The target is a DUF1572 domain-containing protein from Niabella, possibly a single domain of it.

Target sequence: MVNLASALAQQFKEVHFTKDWVSTTSLKTQLENTNWQQATARLGAHNTIAALAFHINYYIAGIIKVLEGGELDIHDQNSFDAPAIRSAEDWEALKSRLWTDAKRFVALVAQMPADRMHLPFANKNYGSNYRNINAMIQHIYYHLGQIVLLNKLLQQPV

Starting binder sequence: SEFEEIQKFDEGMTDEEKRSFNRDVLRIAEEAPDNPKAKEEIREIRKKYKVDNNPFWAGDFDDLEELVDQ

This is the structural model for those sequences.
């Protein structure tokens, strides 16, 4: 039986960890094929792959706090305020945080009662929990697209 | 079902349209370096999904078009 919580959790899992006929790649596929030098390479004024990975994790972590009963403390101006990545170890640490938080998020959403899914996100006028989770998933798909394109462009000769 | 009930409060997209959006974005990102019509196709995605009705998404798609020009 498919329900809304299970469907959202499955979509979130797919964008991070798996590919299938709906999604041809995942964040894990892309980022595990990106060394730390490529992840920090800058193409023009665009955000680096590492900055995008931090950005994705920032929103996931912030939403987890709200779903666990905490205060909404997401501020867009801080979403790229990443510590420097200066080594493969730094890059692996960032990726490890992303995978840990993504797995936590999947578990929280998969177990969310249906009546809670329709309640206001953060008990405020941001729309329902469903809308905010779905919007985040779609935006992660967008950033995955950016990462795919950056990986391809950074592999091309100048 | 709850799934069907949410669809009745349609904000412009069914679940199938949401999956199509995700697929379209990934497809154009993968094709863009070898696709001379990449910007045109991004603009078609913006129109198809009414991206510009949301300033948050409009800004993101502006960035994607600029990246394709690299």
């Amino acid at each position: 039986m498919v329900n809304l919580a299970s469907a959202l959790a499955q979509q979130f899992k797919e964008v991070h960890f798996t590919k299938d006929w709906v999604s041809t790649t995942s964040l894990k596929t892309q980022l595990e094929n990106t060394n730390w030098q490529q992840a920090t390479a800058r193409l023009g004024a665009h955000n680096t792959i590492a900055a995008l990975a931090f950005h994705i994790n920032y929103y996931i972590a912030g939403i987890i706090k709200v779903l666990e009963g905490g205060e909404l403390d997401i501020h867009d101006q801080n979403s790229f305020d990443a510590p420097a990545i200066r080594s493969a170890e730094d890059w692996e640490a960032l990726k490890s945080r992303l995978w840990t938080d993504a797995k936590r998020f999947v578990a929280l959403v998969a177990q969310m009662p249906a009546d809670r899914m329709h309640l206001p996100f953060a008990n405020k006028n941001y729309g329902s929990n469903y809308r905010n989770i779905n919007a985040m998933i779609q935006h992660i798909y967008y950033h995955l697209g950016q990462i795919v394109l950056l990986n391809k462009l950074l592999q091309q000769p100048v | 079902s709850e799934f069907e009930e949410i669809q009745k409060f349609d904000e412009g997209m069914t679940d199938e349209e949401k999956r199509s959006f995700n697929r379209d974005v990934l497809r154009i990102a993968e094709e863009a370096p070898d696709n001379p019509k990449a910007k045109e196709e991004i603009r078609e995605i913006r129109k198809k999904y009414k991206v510009d009705n949301n300033p948050f998404w409009a800004g993101d798609f502006d960035d994607l078009e600029e990246l394709v020009d690299q």

All structures and effects described here are computed predictions, and real binding may differ.

Problem: What does K18->L, in the binder's second helix, do to the starting design?

Solution: The variant is predicted to bind more weakly. The lysine hydrogen-bonds to target Y130 and lies against target N134 and Q138. Leucine keeps only the Q138 contact and cannot donate that hydrogen bond, so it probably suits this polar patch less well. The starting design remains the running best.

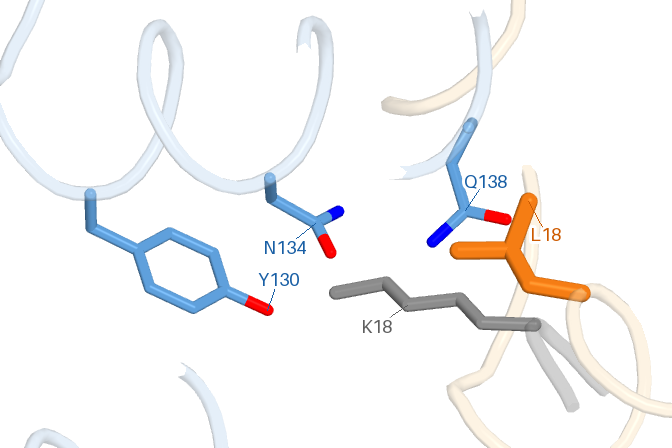
K18->L beside target Y130, N134 and Q138, with the old side chain in gray, the new one in orange and target residues in blue. In every panel, a dashed line is a polar contact in that particular model; the text counts only contacts that most of the models share.

Problem: How does the binder fare with L26->R + L64->P, in its second and fourth helices?

Solution: The predicted effect is strongly negative, and the binder can no longer be placed reliably. Binder L26 normally rests against target S23, Y141 and L144, and binder L64 against target Y142. Arginine brings charge to a largely hydrophobic site and proline tends to break helices, so either could be responsible. Both edits are dropped.

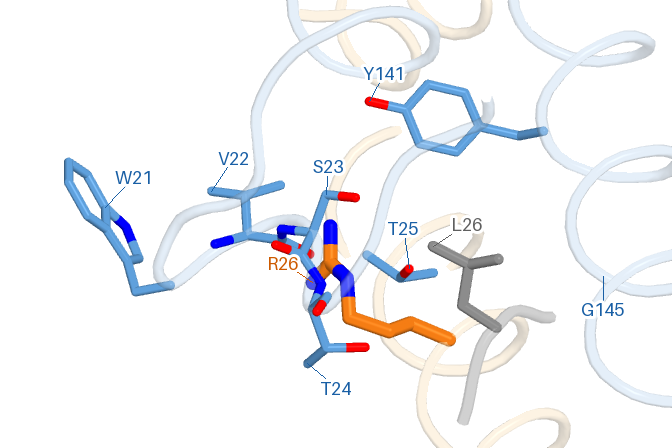
L26->R, laid onto the earlier design's pose, near target S23, T25 and Y141.

Problem: What follows from I6->L + L26->N, in the first and second helices?

Solution: This variant is predicted to bind much more weakly, with no trustworthy pose. Binder I6 has no consistent target contact in the starting model, which points suspicion at position 26. A short, polar asparagine may cover target Y141 and L144 poorly, though the trial does not separate the edits. Neither is kept.

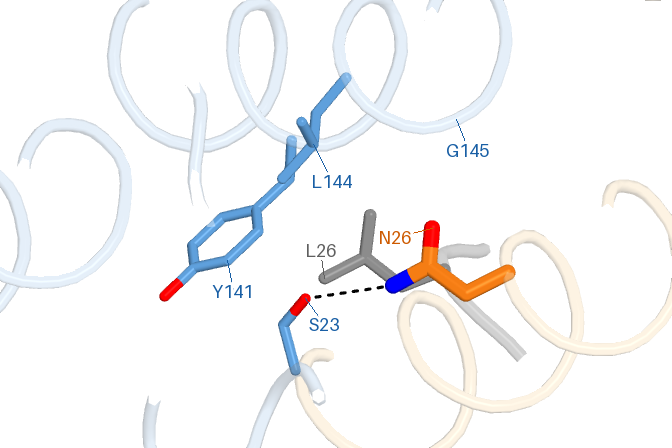
L26->N with target S23, Y141 and L144.

Problem: What happens with E11->D, in the loop after the binder's first helix?

Solution: The design is predicted to bind more tightly and becomes the running best. Aspartate keeps the salt bridge to target R131, while giving up the glutamate's packing against it. The shorter side chain may hold its charge in place with less flexibility, but the contacts alone do not explain the gain.

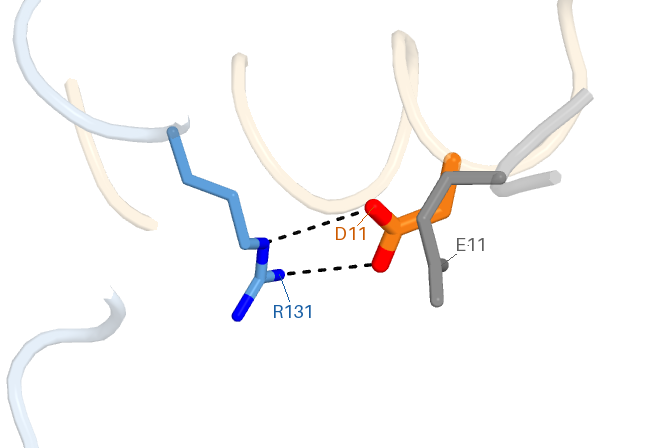
E11->D next to target R131.

Problem: How does Q7->T + F61->M, in the first and fourth helices, compare with the running best?

Solution: Much weaker binding is predicted. Binder Q7 hydrogen-bonds to target N132 and the backbone of target Y126. Threonine loses those bonds, instead touching N132 and bonding through its own backbone to target R131. Methionine only grazes target Y142, which binder F61 lies against, and the salt bridge from binder D11 disappears. Poorer cover of Y142 may contribute, but neither edit is isolated. Both are discarded.

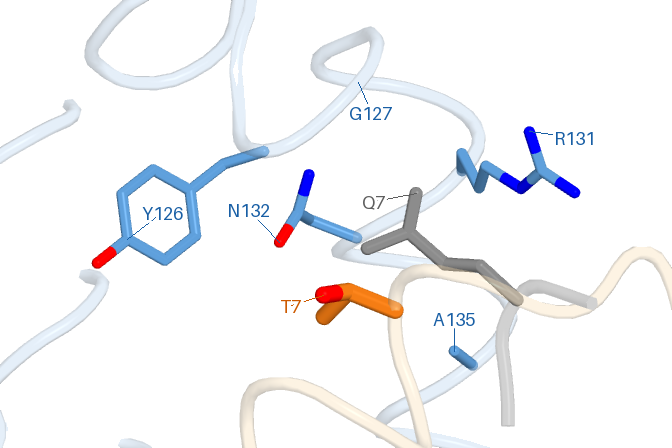
Q7->T among target Y126, R131 and N132.

Problem: What is the effect of K18->M, in the second helix?

Solution: The predicted effect is negative and large, so the running best stands. Methionine lies along target N134 and Q138 but loses the hydrogen bond to target Y130. Both nonpolar replacements lack that bond, suggesting that the lysine's charged tip matters and its length alone is not enough.

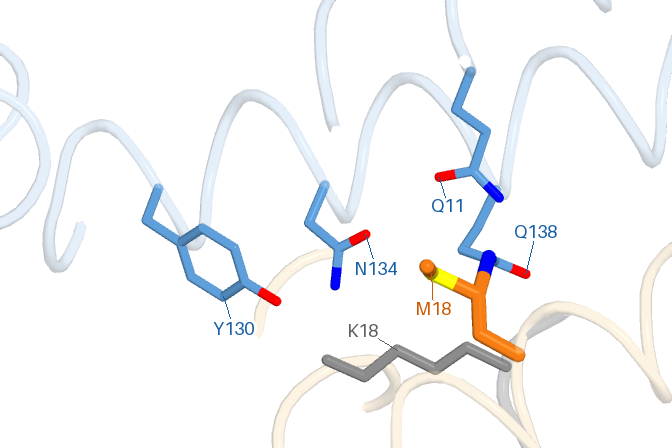
K18->M with target Y130, N134 and Q138.

Problem: What comes of L26->H + E66->D, in the second and fourth helices?

Solution: The pair is predicted to bind far more weakly and is set aside. Histidine keeps the contacts with target Y141 and L144, reaches target S23 and hydrogen-bonds to the Y141 backbone. Aspartate sits closer against target H46. Elsewhere, binder D15 loses its bond to target Y130, and binder L64 leaves target Y142. The local gains may come at the expense of the wider fit, though the cause is unclear.

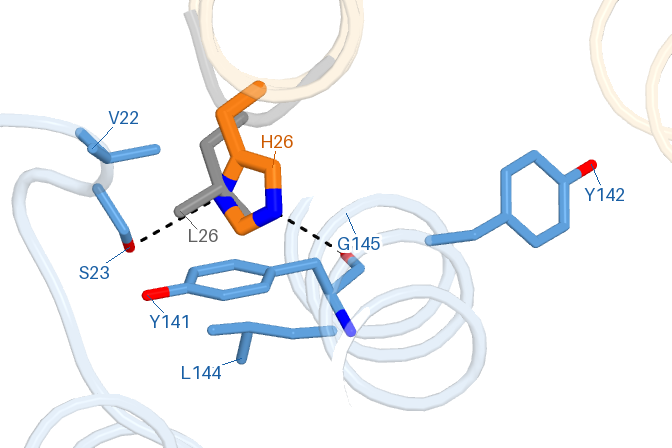
L26->H near target S23, Y141 and L144.

Problem: How does the design respond to F3->I + W57->L, in the first and fourth helices?

Solution: It is predicted to bind more weakly, and neither edit is retained. Binder F3 nestles among target Y59, I63 and M136, whereas isoleucine reaches only Y59. Binder W57 spans target Q138 and Y142, whereas leucine reaches only Y142. Both edits replace an aromatic ring with a smaller side chain, probably leaving target surface uncovered.

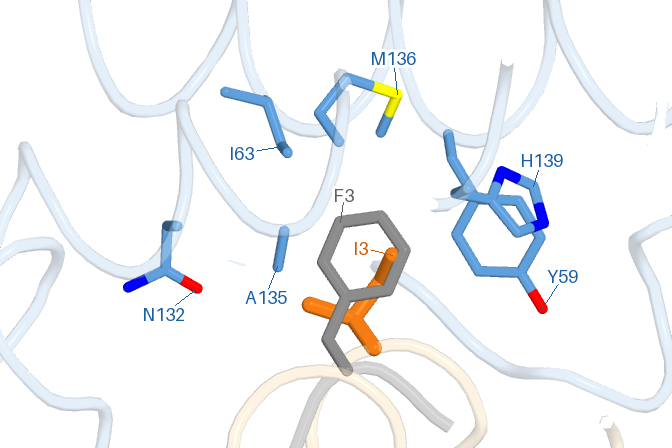
F3->I with target Y59, I63 and M136.

Problem: What does E66->S + V68->Y do in the fourth helix?

Solution: The predicted effect is strongly negative. Serine gains a hydrogen bond to target H46, and tyrosine settles against target L149, where the original side chains make only glancing contact. These apparent gains do not explain the result. The running best is unchanged.

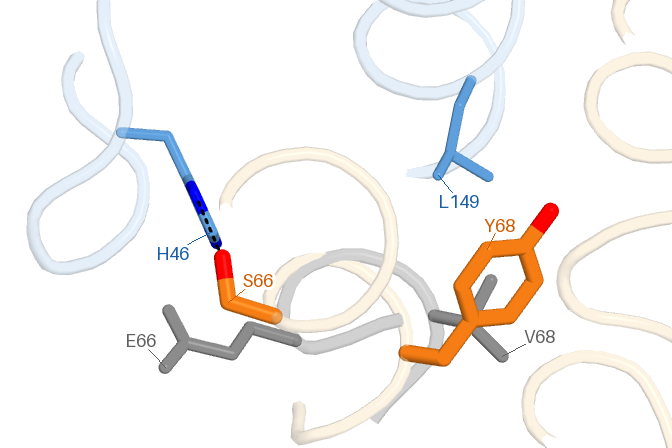
V68->Y and E66->S beside target L149 and H46.

Problem: What is the outcome of E2->A + A32->K, in the first and second helices?

Solution: The variant is predicted to bind much more weakly, and its position on the target is uncertain. Binder E2 hydrogen-bonds to target Y59 and H139 through a side chain that alanine lacks. Binder A32 just brushes target L149, where a long, charged lysine may fit badly. Either change could be the cause, and neither is carried forward.

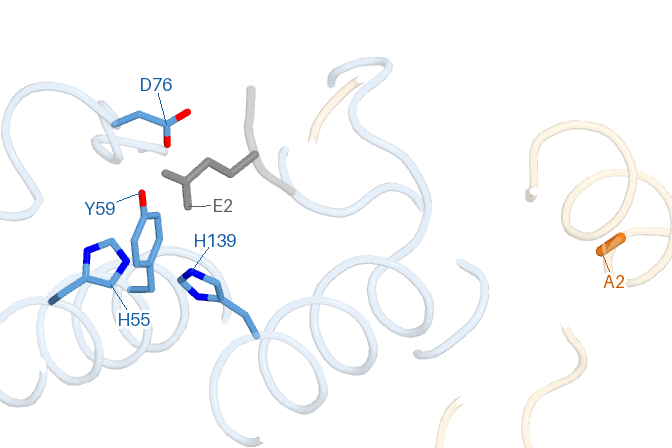
E2->A, laid onto the earlier design's pose, near target Y59, D76 and H139.

Problem: What happens when the first helix carries F3->Y + I6->M?

Solution: Tighter binding is predicted, making this the running best. Tyrosine keeps the contact with target Y59 and trades target I63 and M136 for I74, F121 and Y126. It also hydrogen-bonds to target N132 and, through its backbone, to target D76. Methionine lies against target M136 and H139, where isoleucine now touches A135 and H139. A ring with a polar tip plausibly suits this mixed pocket, but the credit belongs to the pair.

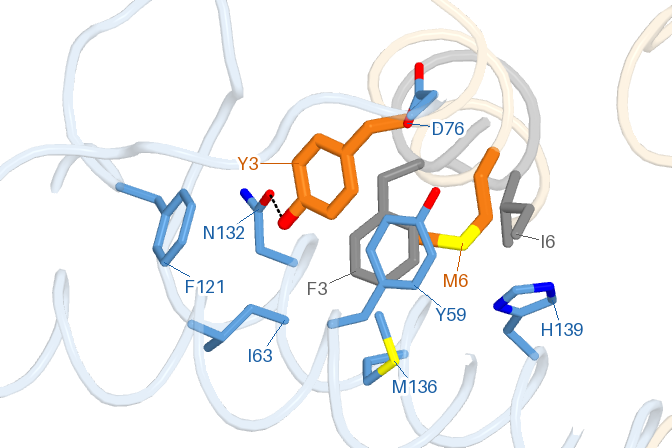
F3->Y and I6->M among target Y59, D76, F121, N132, M136 and H139.

Problem: How does Q7->V + R43->E, in the first and third helices, fare?

Solution: The predicted effect is positive, and both edits join the running best. Valine gives up the glutamine's contact with target Y126 and hydrogen bond to target N132. It tucks against N132 and target A135, with its backbone bonding to target R131. A compact nonpolar group may fit well here, although threonine makes a similar backbone bond in an unsuccessful pair. Binder position 43 has no steady target contact before or after, but could act indirectly through charge or helix stability.

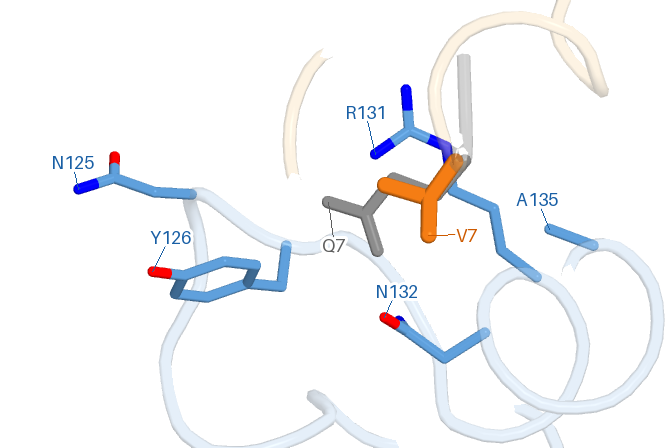
Q7->V with target Y126, R131, N132 and A135.

Problem: What does W57->L do on its own in the fourth helix?

Solution: The binder is predicted to bind far more weakly, so tryptophan stays. Its broad ring spans target Q138, H139 and Y142, while leucine holds only Y142. Backbone hydrogen bonds from binder Y3 and V7 also vanish, suggesting that W57 helps to seat the first helix as well.

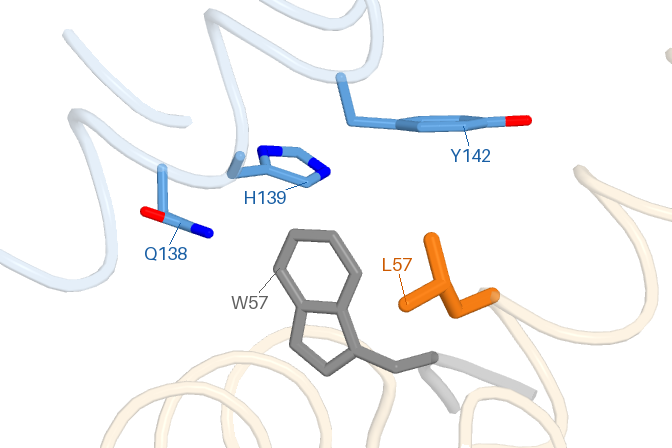
W57->L against target Q138, H139 and Y142.

Problem: What is the effect of E2->K, near the start of the first helix?

Solution: The predicted effect is negative, and glutamate is kept. Binder E2 sits close to the like charge of target D76. Lysine removes that repulsion and keeps the backbone hydrogen bond, but forms no salt bridge and loses the packing against D76. Binder Y3 also slips off target F121. Fit may matter more here than nominal charge.

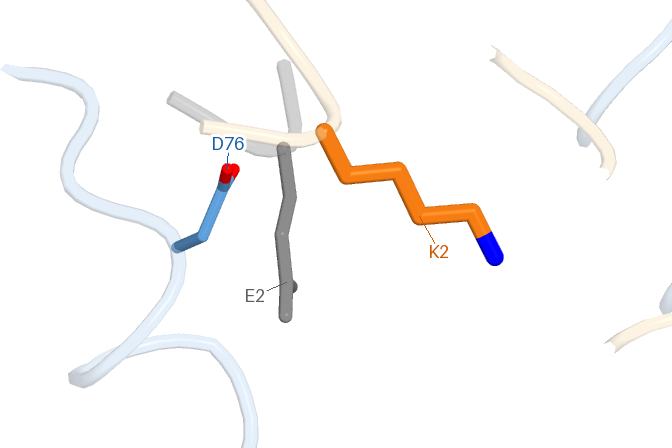
E2->K beside target D76.

Problem: How does W57->M + E66->D, both in the fourth helix, compare with the running best?

Solution: This pair is predicted to bind much more weakly and is dropped. Methionine makes no lasting target contact, abandoning target Q138, H139 and Y142. Aspartate, like glutamate, only skims target H46. Given the result with leucine alone, losing the tryptophan is the likelier cause, though E66->D may contribute.

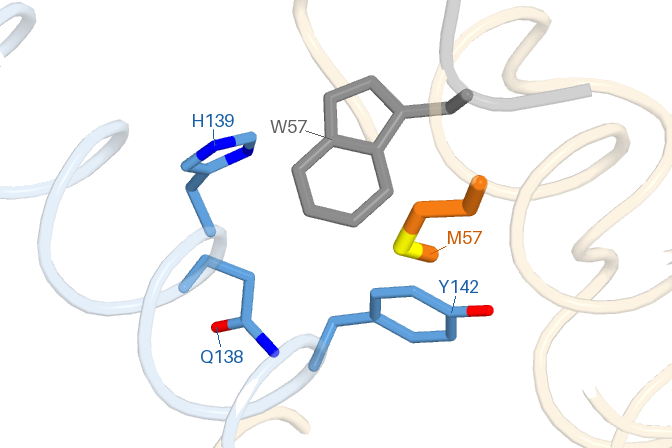
W57->M with target Q138, H139 and Y142.

Problem: What follows from A29->R, in the second helix?

Solution: The predicted effect is strongly negative, with no dependable placement of the binder. Binder A29 sits directly against target G145. Glycine has no side chain, which lets the helices approach closely and probably leaves no room for arginine. Alanine stays.

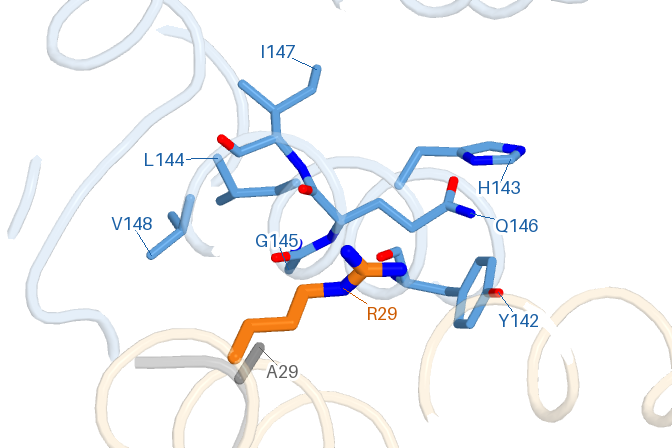
A29->R, laid onto the earlier design's pose, near target Y142, G145 and V148.

The overall best design carries F3->Y + I6->M + Q7->V + E11->D + R43->E. It is predicted to bind much more tightly than the starting design, and its interface is modelled with confidence.

Final binder sequence: SEYEEMVKFDDGMTDEEKRSFNRDVLRIAEEAPDNPKAKEEIEEIRKKYKVDNNPFWAGDFDDLEELVDQ

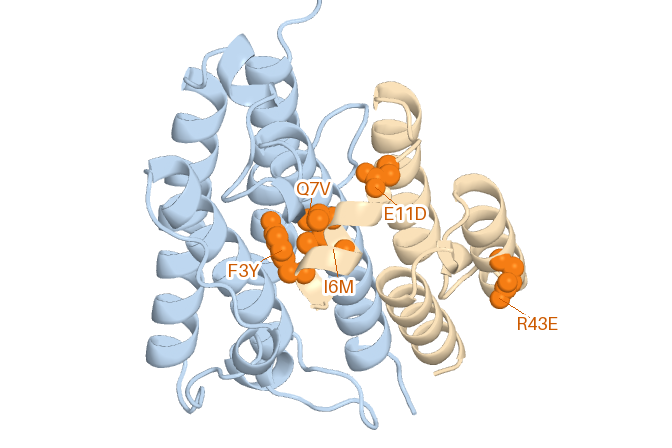
The final complex, with the target in pale blue, the binder in pale orange and side chains that differ from the start as orange spheres.

Against this target, the predictions favor a broad aromatic side chain at binder position 57, covering target Q138, H139 and Y142, and a small one at 29, facing target G145. Lysine at binder 18 bonds to target Y130, and aspartate at binder 11 pairs with target R131. Glutamate is preferred to lysine at binder 2, despite the nearby target D76.

Evidence from paired edits is less direct. It favors tyrosine at binder 3 in the pocket of target Y59, F121 and N132, with nonpolar methionine and valine at 6 and 7 near target H139 and A135. It also supports keeping binder L26 against target Y141 and L144, and binder L64 against target Y142. Binder L67 meets target L149, L150 and L153, but is untested.

The predictions argue against shrinking binder W57, crowding position 29, removing the polar tip at 18 and, more tentatively, putting polar residues at 26. An added local contact or a tidier charge pairing is not enough by itself to predict tighter binding.